# Designing a minibinder against a YciI family protein

A tryptophan, with its broad aromatic ring, sits on a helix of the target, a YciI family protein from Microbacterium. Around it lie small hydrophobic side chains, acidic residues and proline-bearing loops.

Target sequence: MRVALQYKPGTVPAERAAENVERLWAWLDQLRDRPEHVMTIALGDHRRIGRATVDSTPPGDFGFTVVDVDDIEGAVALTQGWPEFEWGGAVDVRPEVTP

Starting binder, 70 residues: SKRERVEEAFRRFQEAFYEIKREGVTPERLKLFDQRLAELYRARQEAGMQNDPGDVLPYVEELRELRKAQ

Structure prediction before any mutation:
Amino acid sequence: MRVALQYKPGTVPAERAAENVERLWAWLDQLRDRPEHVMTIALGDHRRIGRATVDSTPPGDFGFTVVDVDDIEGAVALTQGWPEFEWGGAVDVRPEVTP
Amino acid sequence: SKRERVEEAFRRFQEAFYEIKREGVTPERLKLFDQRLAELYRARQEAGMQNDPGDVLPYVEELRELRKAQ
């Protein structure tokens, strides 16, 4: 089954920025080497398009990974060690809807 | 404005990266890159923005590859 891992940023102190980004990259590099890995995309700042366009949209994902796993617990296990957990970040684990 | 400061901080971060790409990896250039990244995070914080690593991850990836090649 395909599952999206959607990355939500924490509040990383400025003096830790370089360390945090190195740890994120190392973690993503290890995930890319897994047989479950399908794709990873880093995302920039977004625009929201709708009937009422506002500049104060909430922060979106800064990236996502699609993995192919046997069940959702397999996808949850792949989030272990994600570096921004310690800064209050989160990973949303969302399965693809399939018939 | 605070948004202009964030944009300038991002440009300076990019310039530090491209200097490494053009001139090669040195400890001084790596230190400057890290300083510009911290300045970018501070500028975002001052503007009430979240520290979002997505914009900088591709630069760090390419920097890791440049370091391996050298």

All structures and binding outcomes here are computed, and none is measured. Each mutant alters the binder and is compared with the running best, initially the starting design.

1. Is glutamine 50 to histidine, with glutamate 61 to tyrosine, favourable or unfavourable for binding? Neither; the prediction is neutral, and the starting design stays. In the binder's loop, His50 still lies against target Pro9 and Pro59 but loses glutamine's hydrogen bond to the Pro9 backbone. On helix 3, Tyr61 meets target Trp25 as glutamate does, and binder Leu57 gains a backbone hydrogen bond to that tryptophan. Gains and losses may cancel.

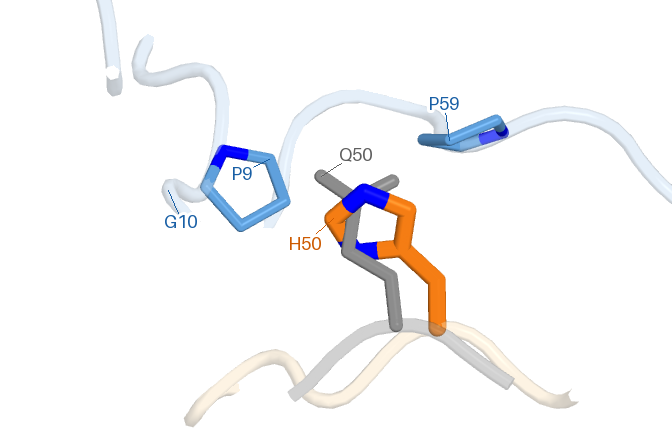
Glutamine 50 (gray) to histidine (orange), with target Pro9, Gly10 and Pro59 (blue). Dashes in these pictures mark polar contacts in a single prediction; the description keeps to bonds found in a majority of the models.

2. What do asparagine 51 to glutamine, aspartate 55 to proline and glutamate 61 to tyrosine do to binding? They improve it greatly in the model, giving a new running best. Both loop positions only graze the target before and after, but Pro55 removes a negative charge near target Asp45 and may stiffen the loop. Binder Tyr61 again rests on target Trp25, and the Leu57 backbone hydrogen bond reappears. No single mutation can take the credit.

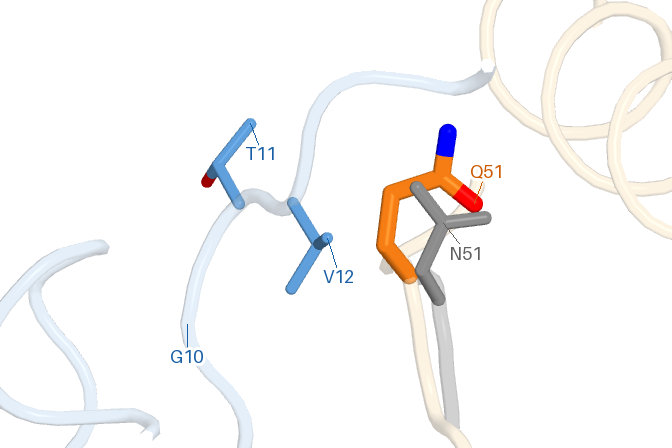
Asparagine 51 to glutamine, with target Gly10, Thr11 and Val12.

3. Can you make leucine 37 to histidine, arginine 42 to alanine and aspartate 52 to asparagine without losing binding? No, predicted binding drops sharply, and the mutant is discarded. On helix 2, His37 brings a polar ring to leucine's place against target Ala17 and Ala18, while Ala42 nearly loses target Ala14. Poorer hydrophobic packing may outweigh the new hydrogen bond from loop residue Asn52 to target Asp45.

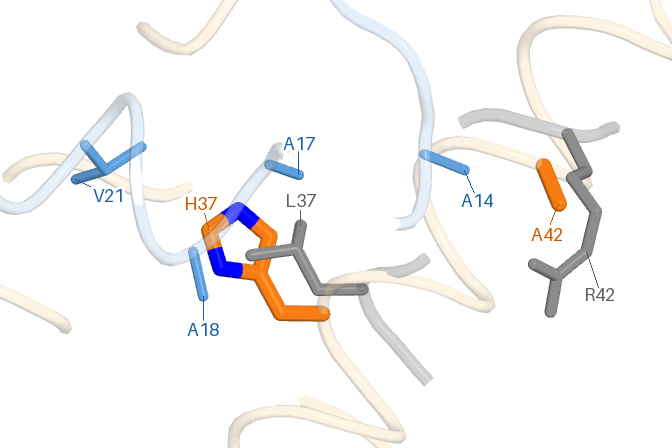
Leucine 37 to histidine and arginine 42 to alanine, with target Ala14, Ala17, Ala18 and Val21.

4. Is binding impaired by aspartate 34 to serine with glutamine 50 to histidine? Not at all; it is predicted to be enhanced, and both join the running best. Ser34, on helix 2, largely lets go of target Ala18, and His50 keeps target Pro59 but leaves Pro9. These thinner contacts do not explain the gain, though shedding negative charge may suit this acidic site.

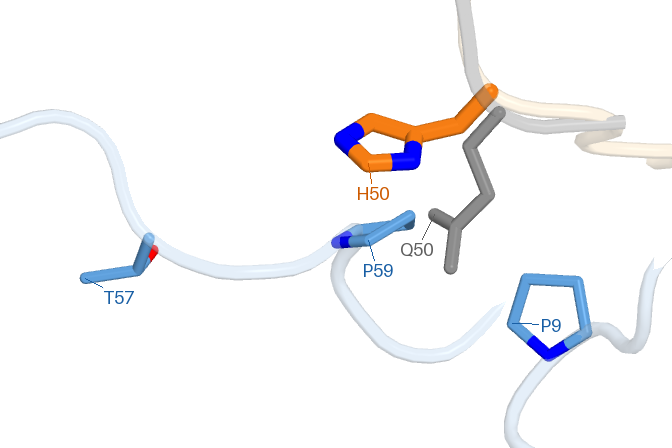
Glutamine 50 to histidine, with target Pro9, Thr57 and Pro59.

5. Would you expect leucine 57 to isoleucine with valine 60 to isoleucine to destabilise the complex? Yes, severely, by prediction, so neither is kept. In the running best, both helix 3 residues press against target Trp25, and Val60 also covers target Val21 and Glu22. The mutant cannot be placed reliably, which suggests that shape matters here as well as hydrophobicity.

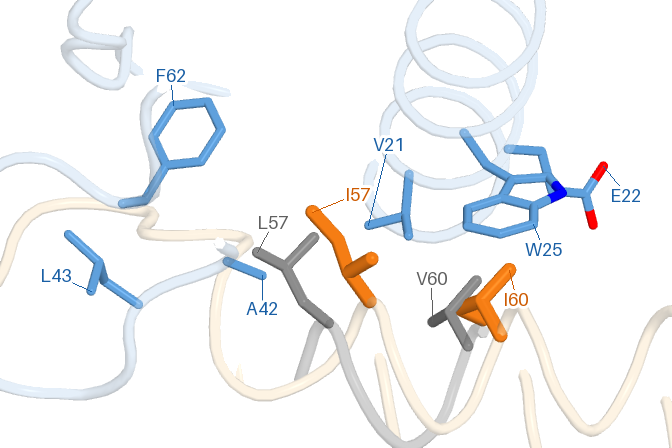
Leucine 57 and valine 60, each to isoleucine, with target Val21, Glu22 and Trp25.

6. Is arginine 42 to lysine, with arginine 67 to glutamate, favourable or unfavourable? Unfavourable for predicted binding, and the running best stands. Lys42 only brushes target Ala14, where arginine lies snugly. On helix 3, Glu67 replaces a positive charge with a negative one near target Glu22, probably causing repulsion.

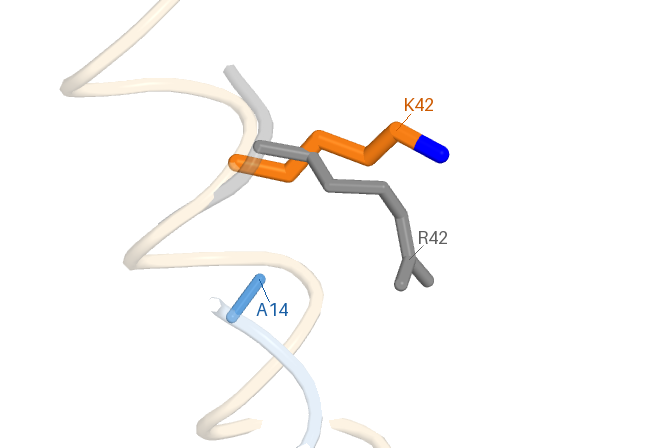
Arginine 42 to lysine, with target Ala14.

7. What does alanine 38 to lysine do to binding? It impairs modelled binding badly and is dropped. Lysine keeps this helix 2 position's contact with target Ala14, and both it and binder Arg42 gain salt bridges to target Glu15. Binder Gln51, however, loses target Thr11. Perhaps a long side chain shifts the helix at a cost that charge pairing cannot repay.

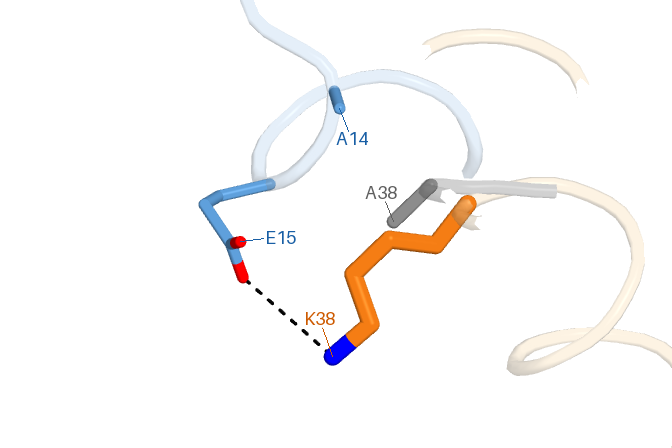
Alanine 38 to lysine, with target Ala14 and Glu15.

8. Can you order leucine 57 to arginine with tyrosine 61 to asparagine without worrying about binding? No, binding is expected to fall steeply, so the running best stays. Both original side chains lie against target Trp25, and the mutant has no dependable bound structure. Charged or small polar replacements probably cover the ring poorly.

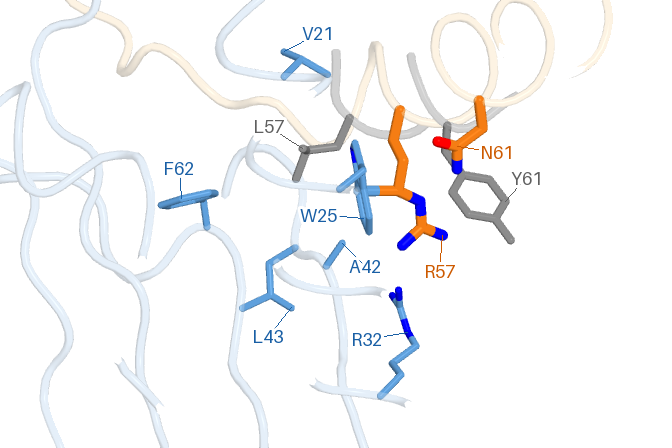
Leucine 57 to arginine and tyrosine 61 to asparagine, with target Val21, Trp25 and Arg32.

9. Is binding impaired by aspartate 52 to leucine with valine 56 to tryptophan? Yes, heavily in the model, and both are rejected. Binder Asp52 sits near the like charge of target Asp45, and Val56 only skims target Val21. Bulkier hydrophobic residues may disrupt the binder's loop despite removing that repulsion, but the mutant's placement is too uncertain to tell.

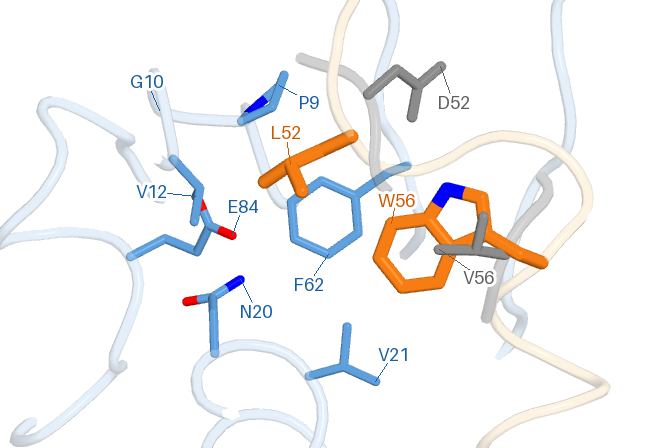
Aspartate 52 to leucine and valine 56 to tryptophan, with target Pro9, Val21 and Phe62.

10. Would glutamine 51 to valine, glycine 54 to proline and leucine 57 to isoleucine destabilise the complex? Yes, the computed loss is large, and none is kept. Beforehand, Gln51 touches target Thr11, Gly54 skirts target Leu43, Gly44 and Phe62, and Leu57 meets target Trp25. No trustworthy arrangement emerges afterwards. Proline may forbid a turn that glycine allows, and Ile57, shared with mutant 5, is also suspect.

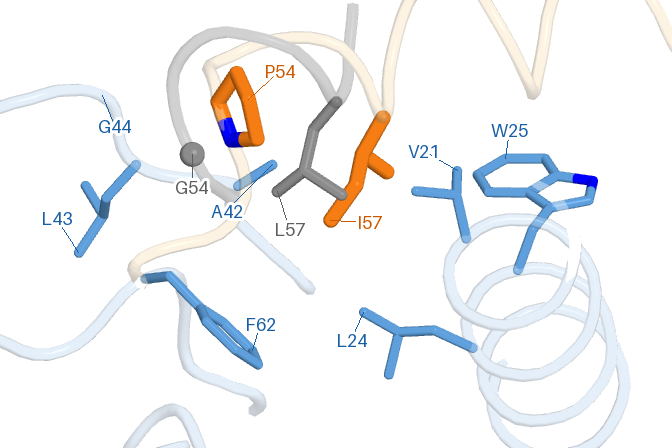
Leucine 57 to isoleucine and glycine 54 to proline, with target Trp25, Leu43, Gly44 and Phe62.

11. Is arginine 42 to leucine, with glutamine 51 to valine, favourable or unfavourable? The binding prediction is unfavourable, so nothing changes. Leu42 preserves the contact with target Ala14, but the shorter Val51 loses target Thr11. That loss may matter more than the salt bridge that appears between binder Arg44 and target Asp45.

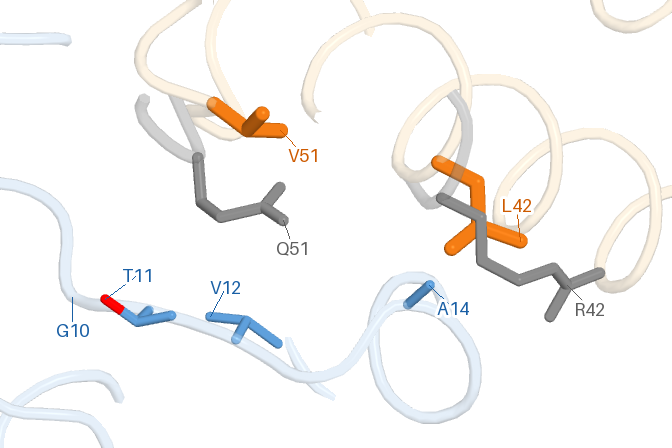
Glutamine 51 to valine and arginine 42 to leucine, with target Gly10, Thr11 and Ala14.

12. How do glutamine 51 to histidine, valine 60 to arginine and arginine 64 to valine affect binding? They are predicted to impair it greatly and are set aside. In the running best, Gln51 meets target Thr11, Val60 and Arg64 lie against target Trp25, and Arg64 pairs with target Glu22 and Asp29. The mutant's contacts are uncertain, but the swap plausibly buries a charge while removing salt bridges.

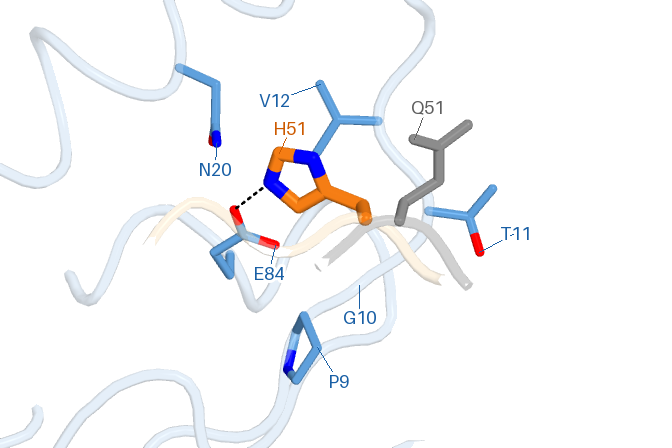
Glutamine 51 to histidine, with target Gly10, Thr11 and Val12.

13. Can you make proline 58 to glutamate without losing binding? Yes, predicted binding improves, and this becomes the running best. Neither residue holds a lasting contact with the target, but binder Arg67 gains a salt bridge to target Glu22. Replacing proline early in helix 3 may let the helix settle differently.

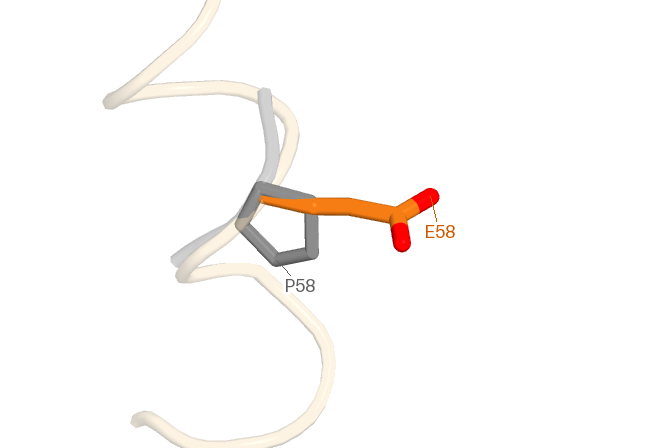
Binder proline 58 to glutamate, with no target residue near enough to draw.

14. Is binding impaired by alanine 38 to serine? No, it is preserved in the model, though the running best keeps alanine. Serine trades packing against target Ala14 for a hydrogen bond to its backbone, while binder His50 loses target Pro58 and binder Arg67 loses its salt bridge. Set beside lysine, this suggests that small size is what position 38 needs.

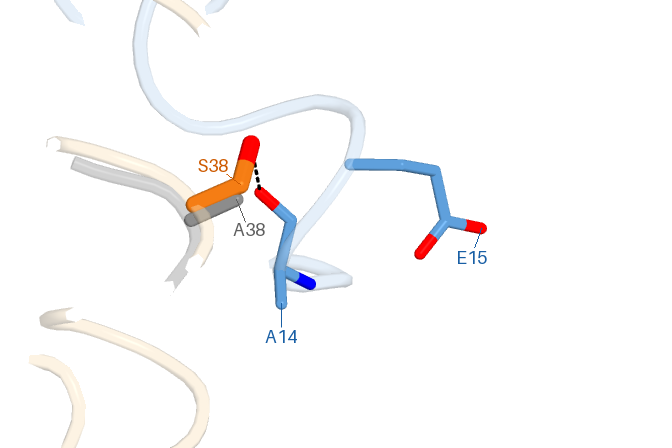
Alanine 38 to serine, with target Ala14 and Glu15.

15. Would you expect tyrosine 41 to glutamine, valine 56 to isoleucine and valine 60 to isoleucine to destabilise the complex? Yes, its predicted stability falls, and the mutant is dropped. Ile56 now rests on target Val21 and Ile60 reaches target Ala18, but binder Ile60 and Arg64 both leave target Trp25. On helix 2, Gln41 loses tyrosine's contact with target Ala17. The new packing apparently cannot make up the difference.

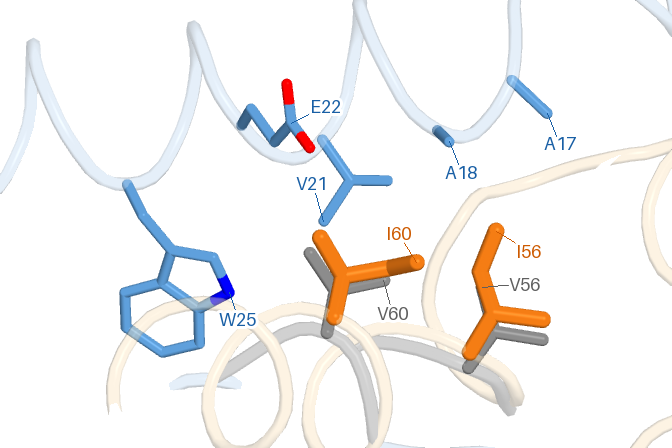
Valine 60 and valine 56, each to isoleucine, with target Ala18, Val21 and Trp25.

16. Is serine 34 to asparagine, with tyrosine 61 to isoleucine, favourable or unfavourable? Strongly unfavourable for computed binding, so the running best stands. Asn34 makes fuller contact with target Ala18 and Ile61 still touches target Trp25, but binder Val60 and Arg64 lose that ring. Tyrosine may help seat helix 3, although the two mutations cannot be separated.

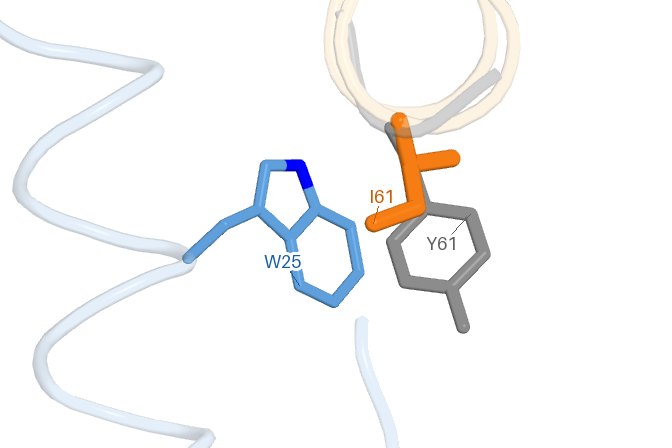
Tyrosine 61 to isoleucine, with target Trp25.

The overall best is mutant 13, predicted to bind far better than the start, with a confidently modelled interface. Its new residues are Ser34, His50, Gln51, Pro55, Glu58 and Tyr61.

Final binder: SKRERVEEAFRRFQEAFYEIKREGVTPERLKLFSQRLAELYRARQEAGMHQDPGPVLEYVYELRELRKAQ

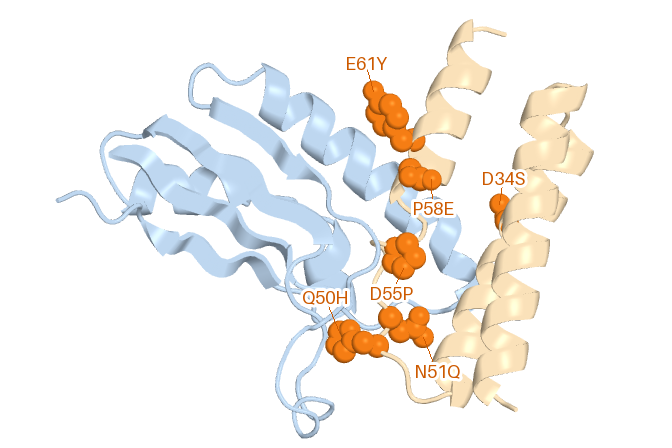
The final complex, with the target pale blue, the binder pale orange and side chains that differ from the start as orange spheres.

The predictions favour a binder that surrounds target Trp25 with leucine at 57, compact valine at 60, aromatic tyrosine at 61 and arginine at 64. Binder Arg64 and Arg67 supply positive charges for target Asp29 and Glu22. Against target Ala14, Ala17 and Ala18, the favoured helix offers hydrophobic Leu37, a small residue at 38, aromatic Tyr41 and long Arg42. In the binder's loop, His50 lies against target Pro58 and Pro59, Gln51 reaches target Thr11, Pro53 covers target Leu24 and Phe62, and uncharged Pro55 faces target Asp45.

The predictions argue against lysine at binder position 38. Less certainly, since these mutations come in combinations, they also disfavour glutamate at 67, a shorter side chain at 51, added bulk at 52 and 56, and reshaping the group around the target's tryptophan, even with isoleucine.